The binder covers one face of the β-sheet of small ribosomal subunit protein bS6, together with neighbouring loops. This surface has a patch of aliphatic and aromatic side chains, bordered by both acidic and basic residues.

Target sequence: MTKYEILYIIRPNIDEEAKTALVERFDAILTENGAANLESKDWEKRKLAYEINDFREGIYHIATFEAETTSEALSEFDRLAKINLDILRHMIVKVEA

Starting minibinder, 63 residues: SMNKADIKEFYNNLSESLKKKVLELKKKGKEGYPELAEALKDKVPEADPMELIMLAIMLFRFI

Predicted structure:
Amino acid sequence: MTKYEILYIIRPNIDEEAKTALVERFDAILTENGAANLESKDWEKRKLAYEINDFREGIYHIATFEAETTSEALSEFDRLAKINLDILRHMIVKVEA
Amino acid sequence: SMNKADIKEFYNNLSESLKKKVLELKKKGKEGYPELAEALKDKVPEADPMELIMLAIMLFRFI
Repeated sequence: MTKYEILYIIRPNIDEEAKTALVERFDAILTENGAANLESKDWEKRKLAYEINDFREGIYHIATFEAETTSEALSEFDRLAKINLDILRHMIVKVEA
Repeated sequence: SMNKADIKEFYNNLSESLKKKVLELKKKGKEGYPELAEALKDKVPEADPMELIMLAIMLFRFI
């Protein structure tokens, strides 16, 4: 099994119930498609507008998990995150086993 | 997606002054990644601010 990390940025003005449901949905996408040992947590909740014109607000969330390289966890996350209007950006990193 | 090795290679290709800045800002924890993202703007001019923040976070996690 290989370790992966996904960082994703959620729309800052999402209401709390919708944010909880979104995280739960994307956690389920991972676990239902082969992810094991999932740890899912907010990385940063505060505004990132330290510079007026260069940084955007967002809820930064990190999911860490293990999966087989043949599992669909990454491809399904990527596909569904790309079409979700509340996920502004995501990055998938393969961490060496 | 990218590998941890790609992140390490990116770090290794930074100037010595910027490498020291990465290590210095890492000591600040979460407070340091916006400042690091700003320092990386000229190195990755095609990246938007959210991409720079994500890169800074990954540098902190893997470096």

In the starting design, the binder's helix 4 lies across the sheet, helix 3 sits beside target Trp43, and the N-terminal loop forms backbone hydrogen bonds with the strand carrying target Ile92 and Lys94. All structures and effects on binding described here are computed, not measured. Each trial is compared with the reference, meaning the best design so far, and a substitution is carried forward only where stated.

## Trial 1: Met54

Phenylalanine in place of binder Met54 worsens predicted affinity. From helix 4, the methionine rests against target Leu7, Ile9, Arg89, His90 and Met91, whereas the variant cannot be placed reliably on the target. A rigid ring may be unable to follow a surface that a flexible chain fits.

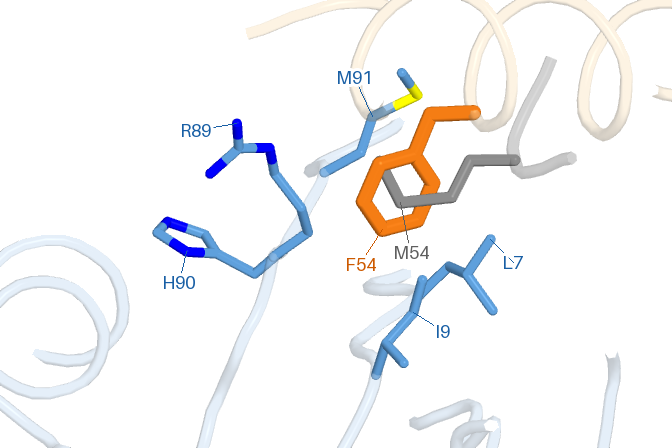
Phenylalanine (orange) in place of binder Met54 (gray), with target Leu7, Ile9, Arg89, His90 and Met91 in blue. Dashes in these pictures mark polar contacts in a single prediction; the text follows the consensus of the predictions, so the two can differ.

## Trial 2: Glu31

The variant with aspartate in place of binder Glu31 is expected to bind about as well as the reference. This helix 3 glutamate has no consistent partner, and aspartate only grazes target Arg46. The charge is conserved, and the new contact seems too marginal to matter.

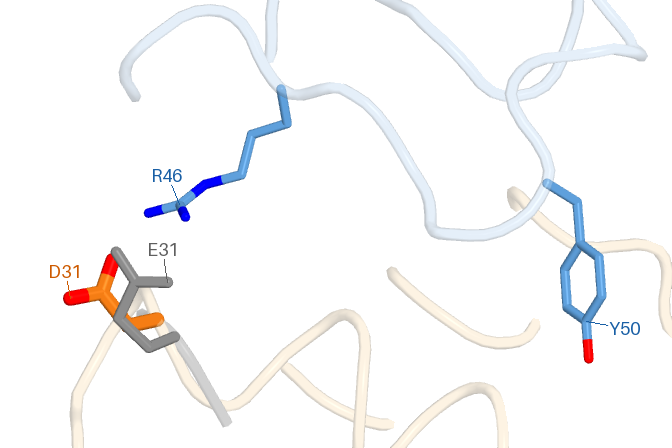
Aspartate in place of binder Glu31, with target Arg46 and Tyr50.

## Trial 3: Ser1

If the binder carries tyrosine in place of Ser1, predicted binding stays flat. Both residues lie against target Ile92, so the much larger side chain finds no additional partner at the tip of the N-terminal loop.

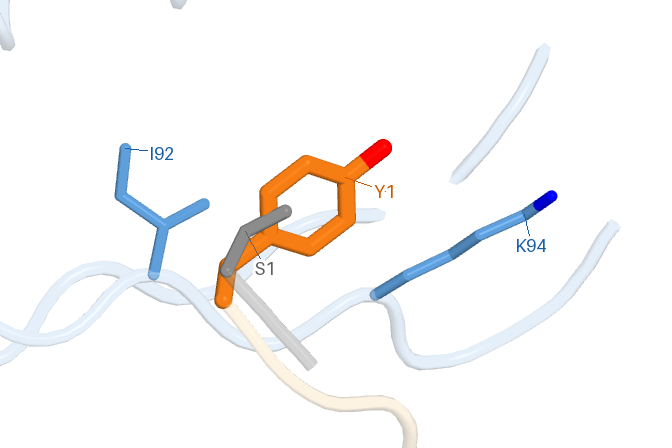
Tyrosine in place of binder Ser1, with target Ile92 and Lys94.

## Trial 4: Met54

Tryptophan in place of binder Met54 greatly worsens computed affinity. Where methionine fits among target Leu7, Ile9 and Met91, tryptophan yields no dependable bound arrangement. The penalty exceeds that of phenylalanine, suggesting that this part of the sheet has little room for bulky rings.

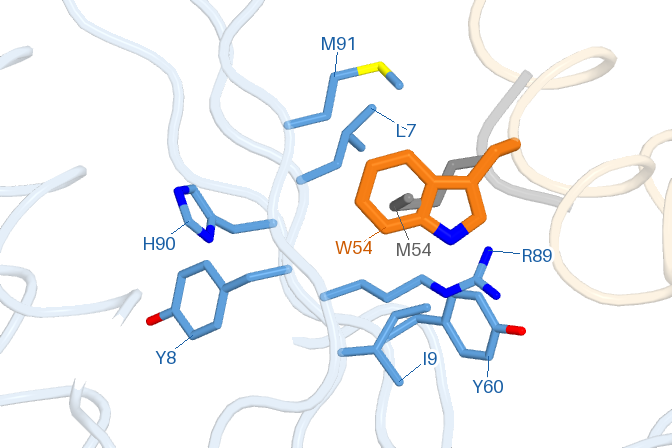
Tryptophan in place of binder Met54, with target residues including Leu7, Ile9, Tyr60 and Met91.

## Trial 5: Glu51

With phenylalanine in place of Glu51, the binder is predicted to hold the target about as tightly as the reference does. The helix 4 glutamate only brushes target Arg89, while the ring lies against target Met91, and binder Arg61 also reaches target Trp43. An aromatic ring suits a methionine neighbour, but these contacts bring no evident benefit.

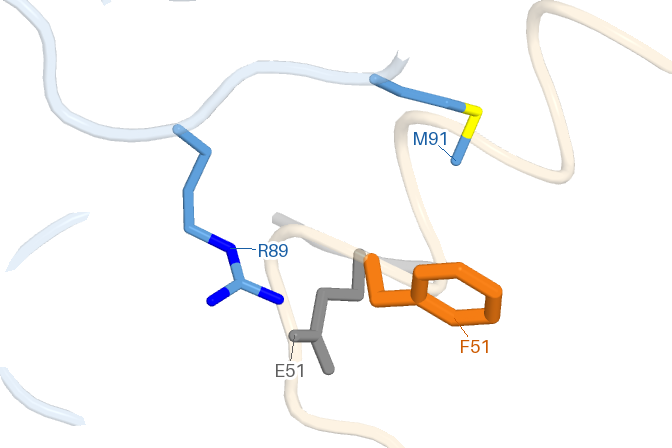
Phenylalanine in place of binder Glu51, with target Arg89 and Met91.

## Trial 6: Glu51

If tyrosine is put in place of binder Glu51, modelled binding holds level. Like phenylalanine, it trades a glancing contact with target Arg89 for packing against target Met91, and binder Arg61 again meets target Trp43. The hydroxyl appears to add nothing.

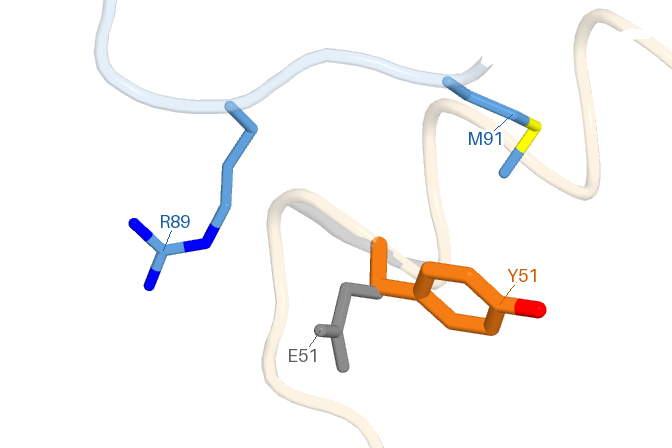
Tyrosine in place of binder Glu51, with target Arg89 and Met91.

## Trial 7: Ala37

Tryptophan in place of binder Ala37 maintains predicted affinity. The alanine, in helix 3, makes no lasting contact, whereas the indole extends to Ile52 in a target loop. There seems to be room for a large side chain here, but little reward for it.

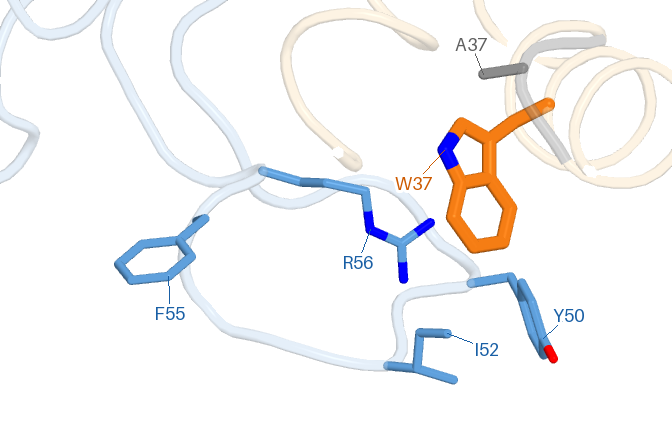
Tryptophan in place of binder Ala37, with target Tyr50, Ile52, Phe55 and Arg56.

## Trial 8: Arg61

The variant with histidine in place of binder Arg61 is expected to bind much as the reference does. The helix 4 arginine forms a salt bridge with target Glu5 and touches target Ile62. Histidine instead hydrogen bonds to Glu5 and lies against target Trp43.

The binder also shifts. Its Met2 and Lys4 lose their original backbone hydrogen bonds, while Lys4 forms one with target Ile92, Met2 meets target Met91, and binder Asn3 hydrogen bonds to target Asp78. Gains and losses may roughly cancel.

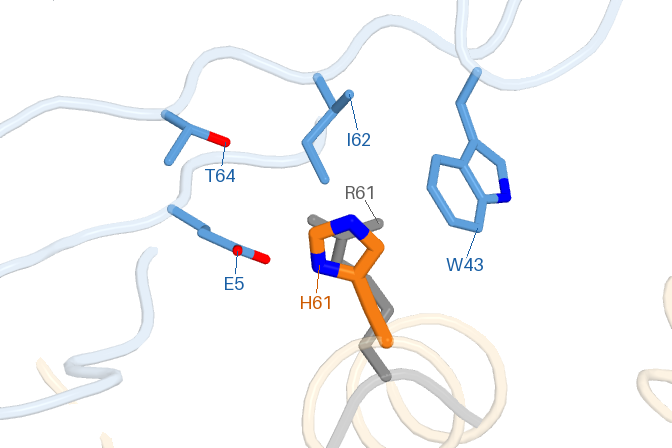
Histidine in place of binder Arg61, with target Glu5, Trp43, Ile62 and Thr64.

## Trial 9: Lys41

If the binder has tyrosine in place of Lys41, computed binding is essentially unchanged. Neither residue engages the target consistently from this helix 3 position, which probably explains why exchanging a charge for a ring matters so little.

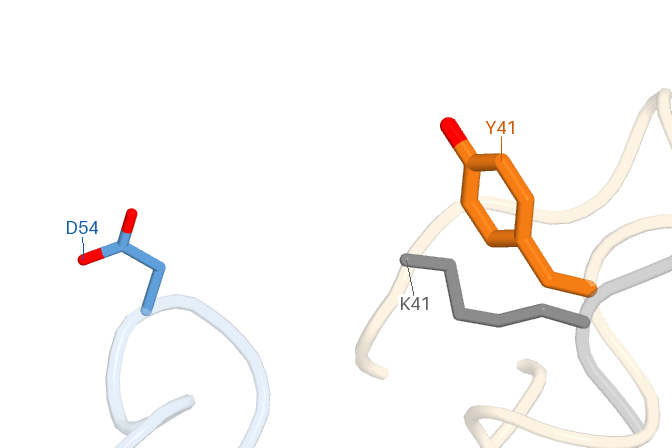
Tyrosine in place of binder Lys41, with target Asp54.

## Trial 10: Met54

Alanine in place of binder Met54 lowers predicted affinity, and the binder's placement becomes uncertain. A methyl group presumably cannot span the surface that methionine covers, from target Leu7 and Ile9 to Met91. Together with the aromatic substitutions, this suggests a site that needs filling, but by a slender, adaptable chain.

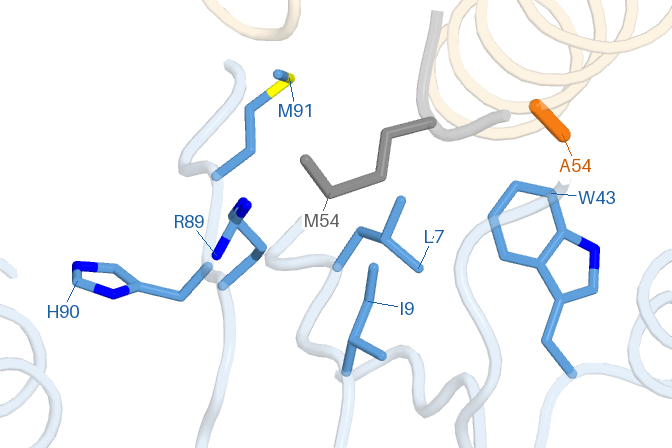
Alanine in place of binder Met54, with target residues including Leu7, Ile9, Arg89 and Met91.

## Trial 11: Ile57

The variant with phenylalanine in place of binder Ile57 is predicted to bind less avidly than the reference. Isoleucine, about one turn along helix 4 from Met54, nestles against target Leu7, Trp43 and Tyr60. The variant has no trustworthy bound structure. Since both side chains are nonpolar, size or shape is the likely difficulty.

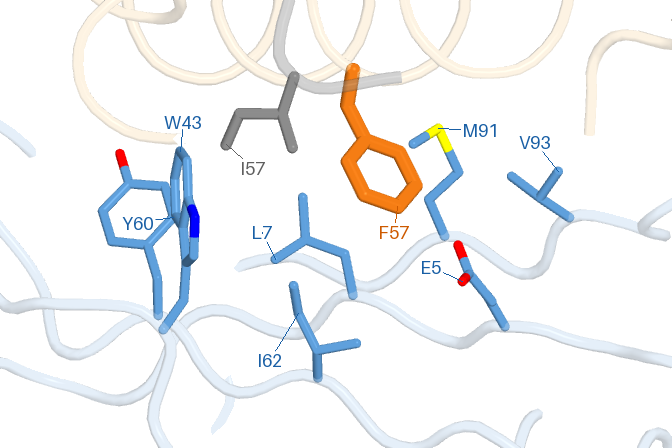
Phenylalanine in place of binder Ile57, with target residues including Leu7, Trp43, Tyr60 and Ile62.

## Trial 12: Ile57

If asparagine is put in place of binder Ile57, predicted binding goes down, and the complex is again poorly defined. Asparagine is near isoleucine in size, but its amide is probably ill suited to burial against target Leu7, Trp43 and Tyr60. The position appears to need both nonpolar character and a compact shape.

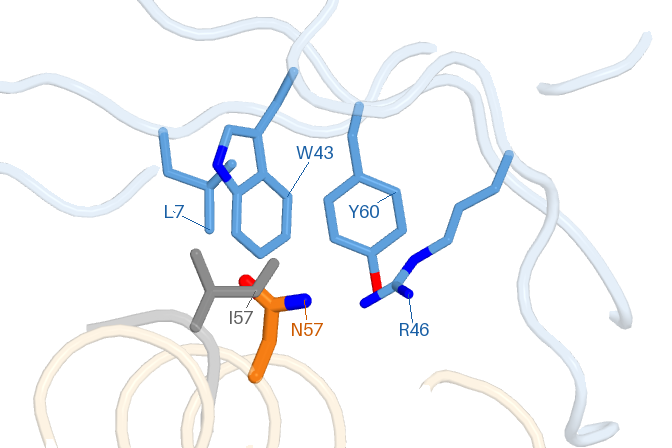
Asparagine in place of binder Ile57, with target Leu7, Trp43, Arg46 and Tyr60.

## Trial 13: Lys30

Tryptophan in place of binder Lys30 leaves modelled affinity about the same. The helix 3 lysine leans on target Trp43, while the indole lies against target Glu44, Arg46 and Leu48. Binder Ile53 also gains target Leu48, and binder Arg61 picks up Trp43. The contacts do not explain why this broader coverage has no effect.

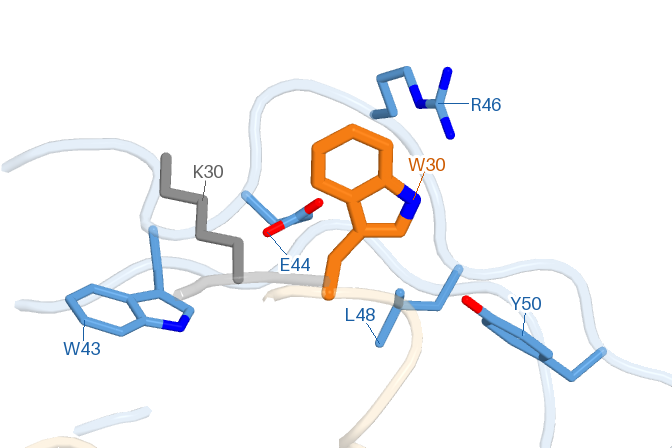
Tryptophan in place of binder Lys30, with target Trp43, Glu44, Arg46, Leu48 and Tyr50.

## Trial 14: Ala37

The variant with tyrosine in place of binder Ala37 is expected to bind on a par with the reference. Tyrosine reaches target Ile52, which alanine does not. Tryptophan behaves alike, supporting the inference that an aromatic contact with this loop residue contributes little.

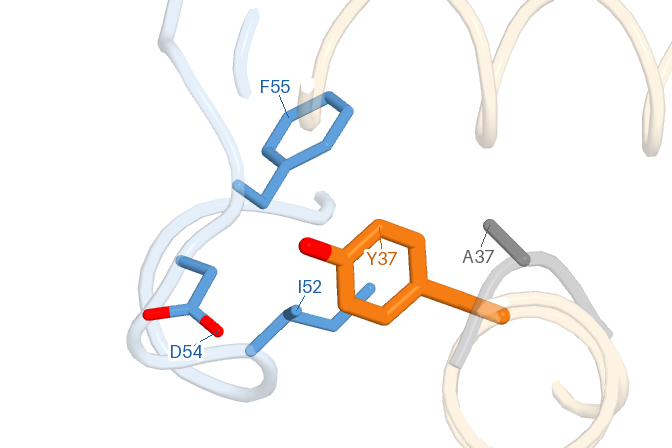
Tyrosine in place of binder Ala37, with target Ile52, Asp54 and Phe55.

## Trial 15: Met50

If the binder carries aspartate in place of Met50, predicted binding rises sharply, and this variant becomes the reference. Near the start of helix 4, methionine lies against target Ile9, Arg56, Leu88 and Arg89. Aspartate gives up the nonpolar contacts and forms salt bridges with both arginines, so a carboxylate plausibly suits this basic edge better.

The binder shifts as well. Its original backbone hydrogen bonds from Met2 and Lys4 give way to bonds from Ala5 and Ile7 to target Lys94, and its Lys4 settles against target Leu74. The gain may reflect both the charge pairing and this realignment.

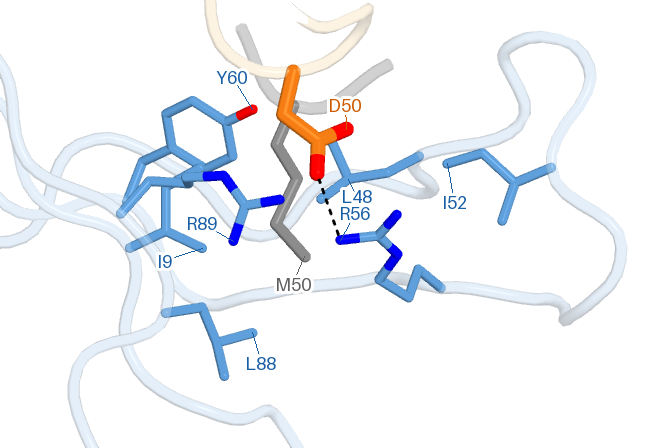
Aspartate in place of binder Met50, with target residues including Ile9, Arg56, Leu88 and Arg89.

## Trial 16: Phe60

Isoleucine in place of binder Phe60 worsens computed affinity relative to the new reference. Neither side chain has a stable contact with the target, so the interface offers no direct explanation. The ring might support helix 4 within the binder's own fold.

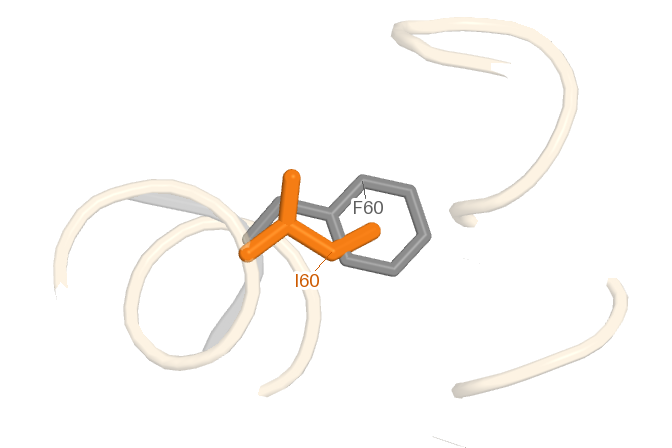
Isoleucine in place of binder Phe60, with no target residue near enough to be drawn.

## Trial 17: Tyr33

The variant with methionine in place of binder Tyr33 is predicted to bind more avidly than the reference, and the substitution is kept alongside Asp50. Before the change, this helix 3 tyrosine contacts only target Trp43. Methionine retains that contact and adds target Phe55, perhaps because a flexible chain can adapt to both rings.

Elsewhere, binder Lys30, Pro34 and Asp50 gain packing against target Trp43, Asp54 and Arg89, respectively, while binder Arg61 loses touch with target Ile62.

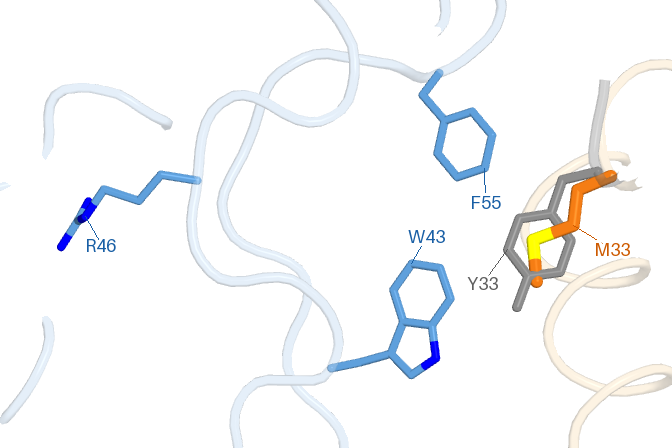
Methionine in place of binder Tyr33, with target Trp43, Arg46 and Phe55.

## Trial 18: Phe62

If histidine is put in place of binder Phe62, modelled binding goes up, and His62 joins Asp50 and Met33 in the reference. At the end of helix 4, phenylalanine lies against target Glu5 and Val95. Histidine keeps both contacts and adds a hydrogen bond to Glu5, suggesting that a polar ring is the better neighbour for this carboxylate. Binder Met58 also reaches target Ile6, and binder Arg61 regains target Ile62.

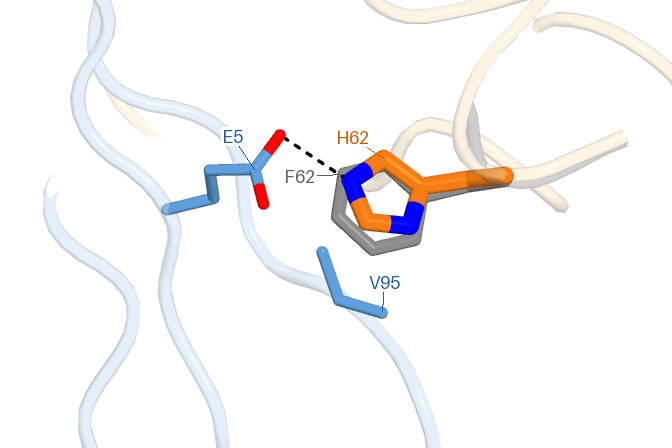
Histidine in place of binder Phe62, with target Glu5 and Val95.

## Trial 19: Asp6

Histidine in place of binder Asp6 maintains predicted affinity and is not carried forward. The aspartate, in the N-terminal loop, rests against target Lys94 and sits near the like charge of target Glu96. Histidine keeps the Lys94 contact without that repulsion, and binder Lys8 forms a salt bridge with Glu96. These apparently favourable changes may be too exposed to solvent to count.

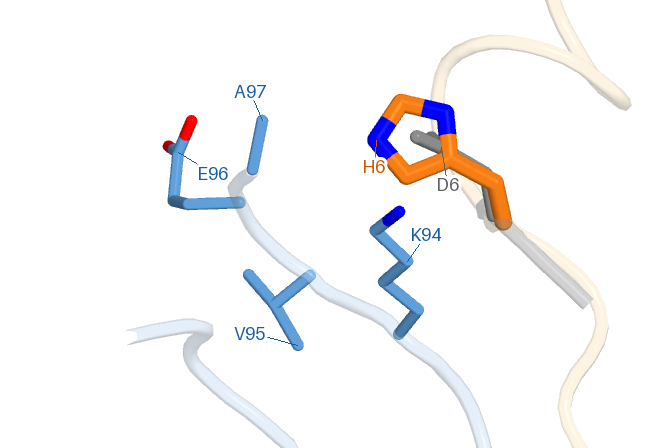
Histidine in place of binder Asp6, with target Lys94, Val95, Glu96 and Ala97.

## The resulting design

The best design overall has aspartate in place of Met50, methionine in place of Tyr33 and histidine in place of Phe62. It is predicted to bind far better than the starting design, and its interface is modelled with confidence.

Final sequence: SMNKADIKEFYNNLSESLKKKVLELKKKGKEGMPELAEALKDKVPEADPDELIMLAIMLFRHI

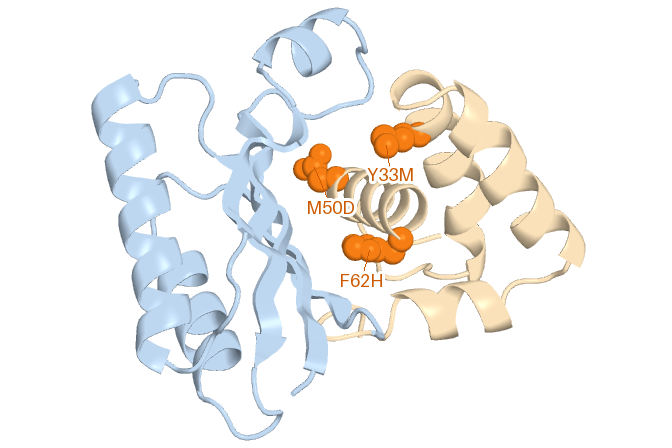
The whole final complex, with the target in pale blue, the binder in pale orange and the side chains that differ from the start as orange spheres.

## What the target wants from a binder

The predictions favour a helix that lays aliphatic side chains on the sheet around target Leu7. Binder position 54 does best with flexible methionine and position 57 with compact isoleucine, while Met58, which is not varied, packs beside them. On helix 3, methionine is preferred to tyrosine at position 33, where it meets target Trp43 and Phe55.

Around this centre, the predictions favour polar partners for particular target charges. The largest gain comes from aspartate at binder position 50, paired with target Arg56 and Arg89. At the other end of the helix, binder His62 and Arg61 engage target Glu5, and histidine is also tolerated at position 61. The binder's N-terminal segment completes the interface with backbone hydrogen bonds to target Ile92 and Lys94.

The changes to avoid in the binder are aromatic rings or alanine at position 54, phenylalanine or asparagine at 57, and isoleucine at 60, even though that residue lies outside the contact surface. Aromatic side chains at positions 1, 30, 37, 41 and 51 are tolerated, but bring no predicted gain in binding even where they add contacts.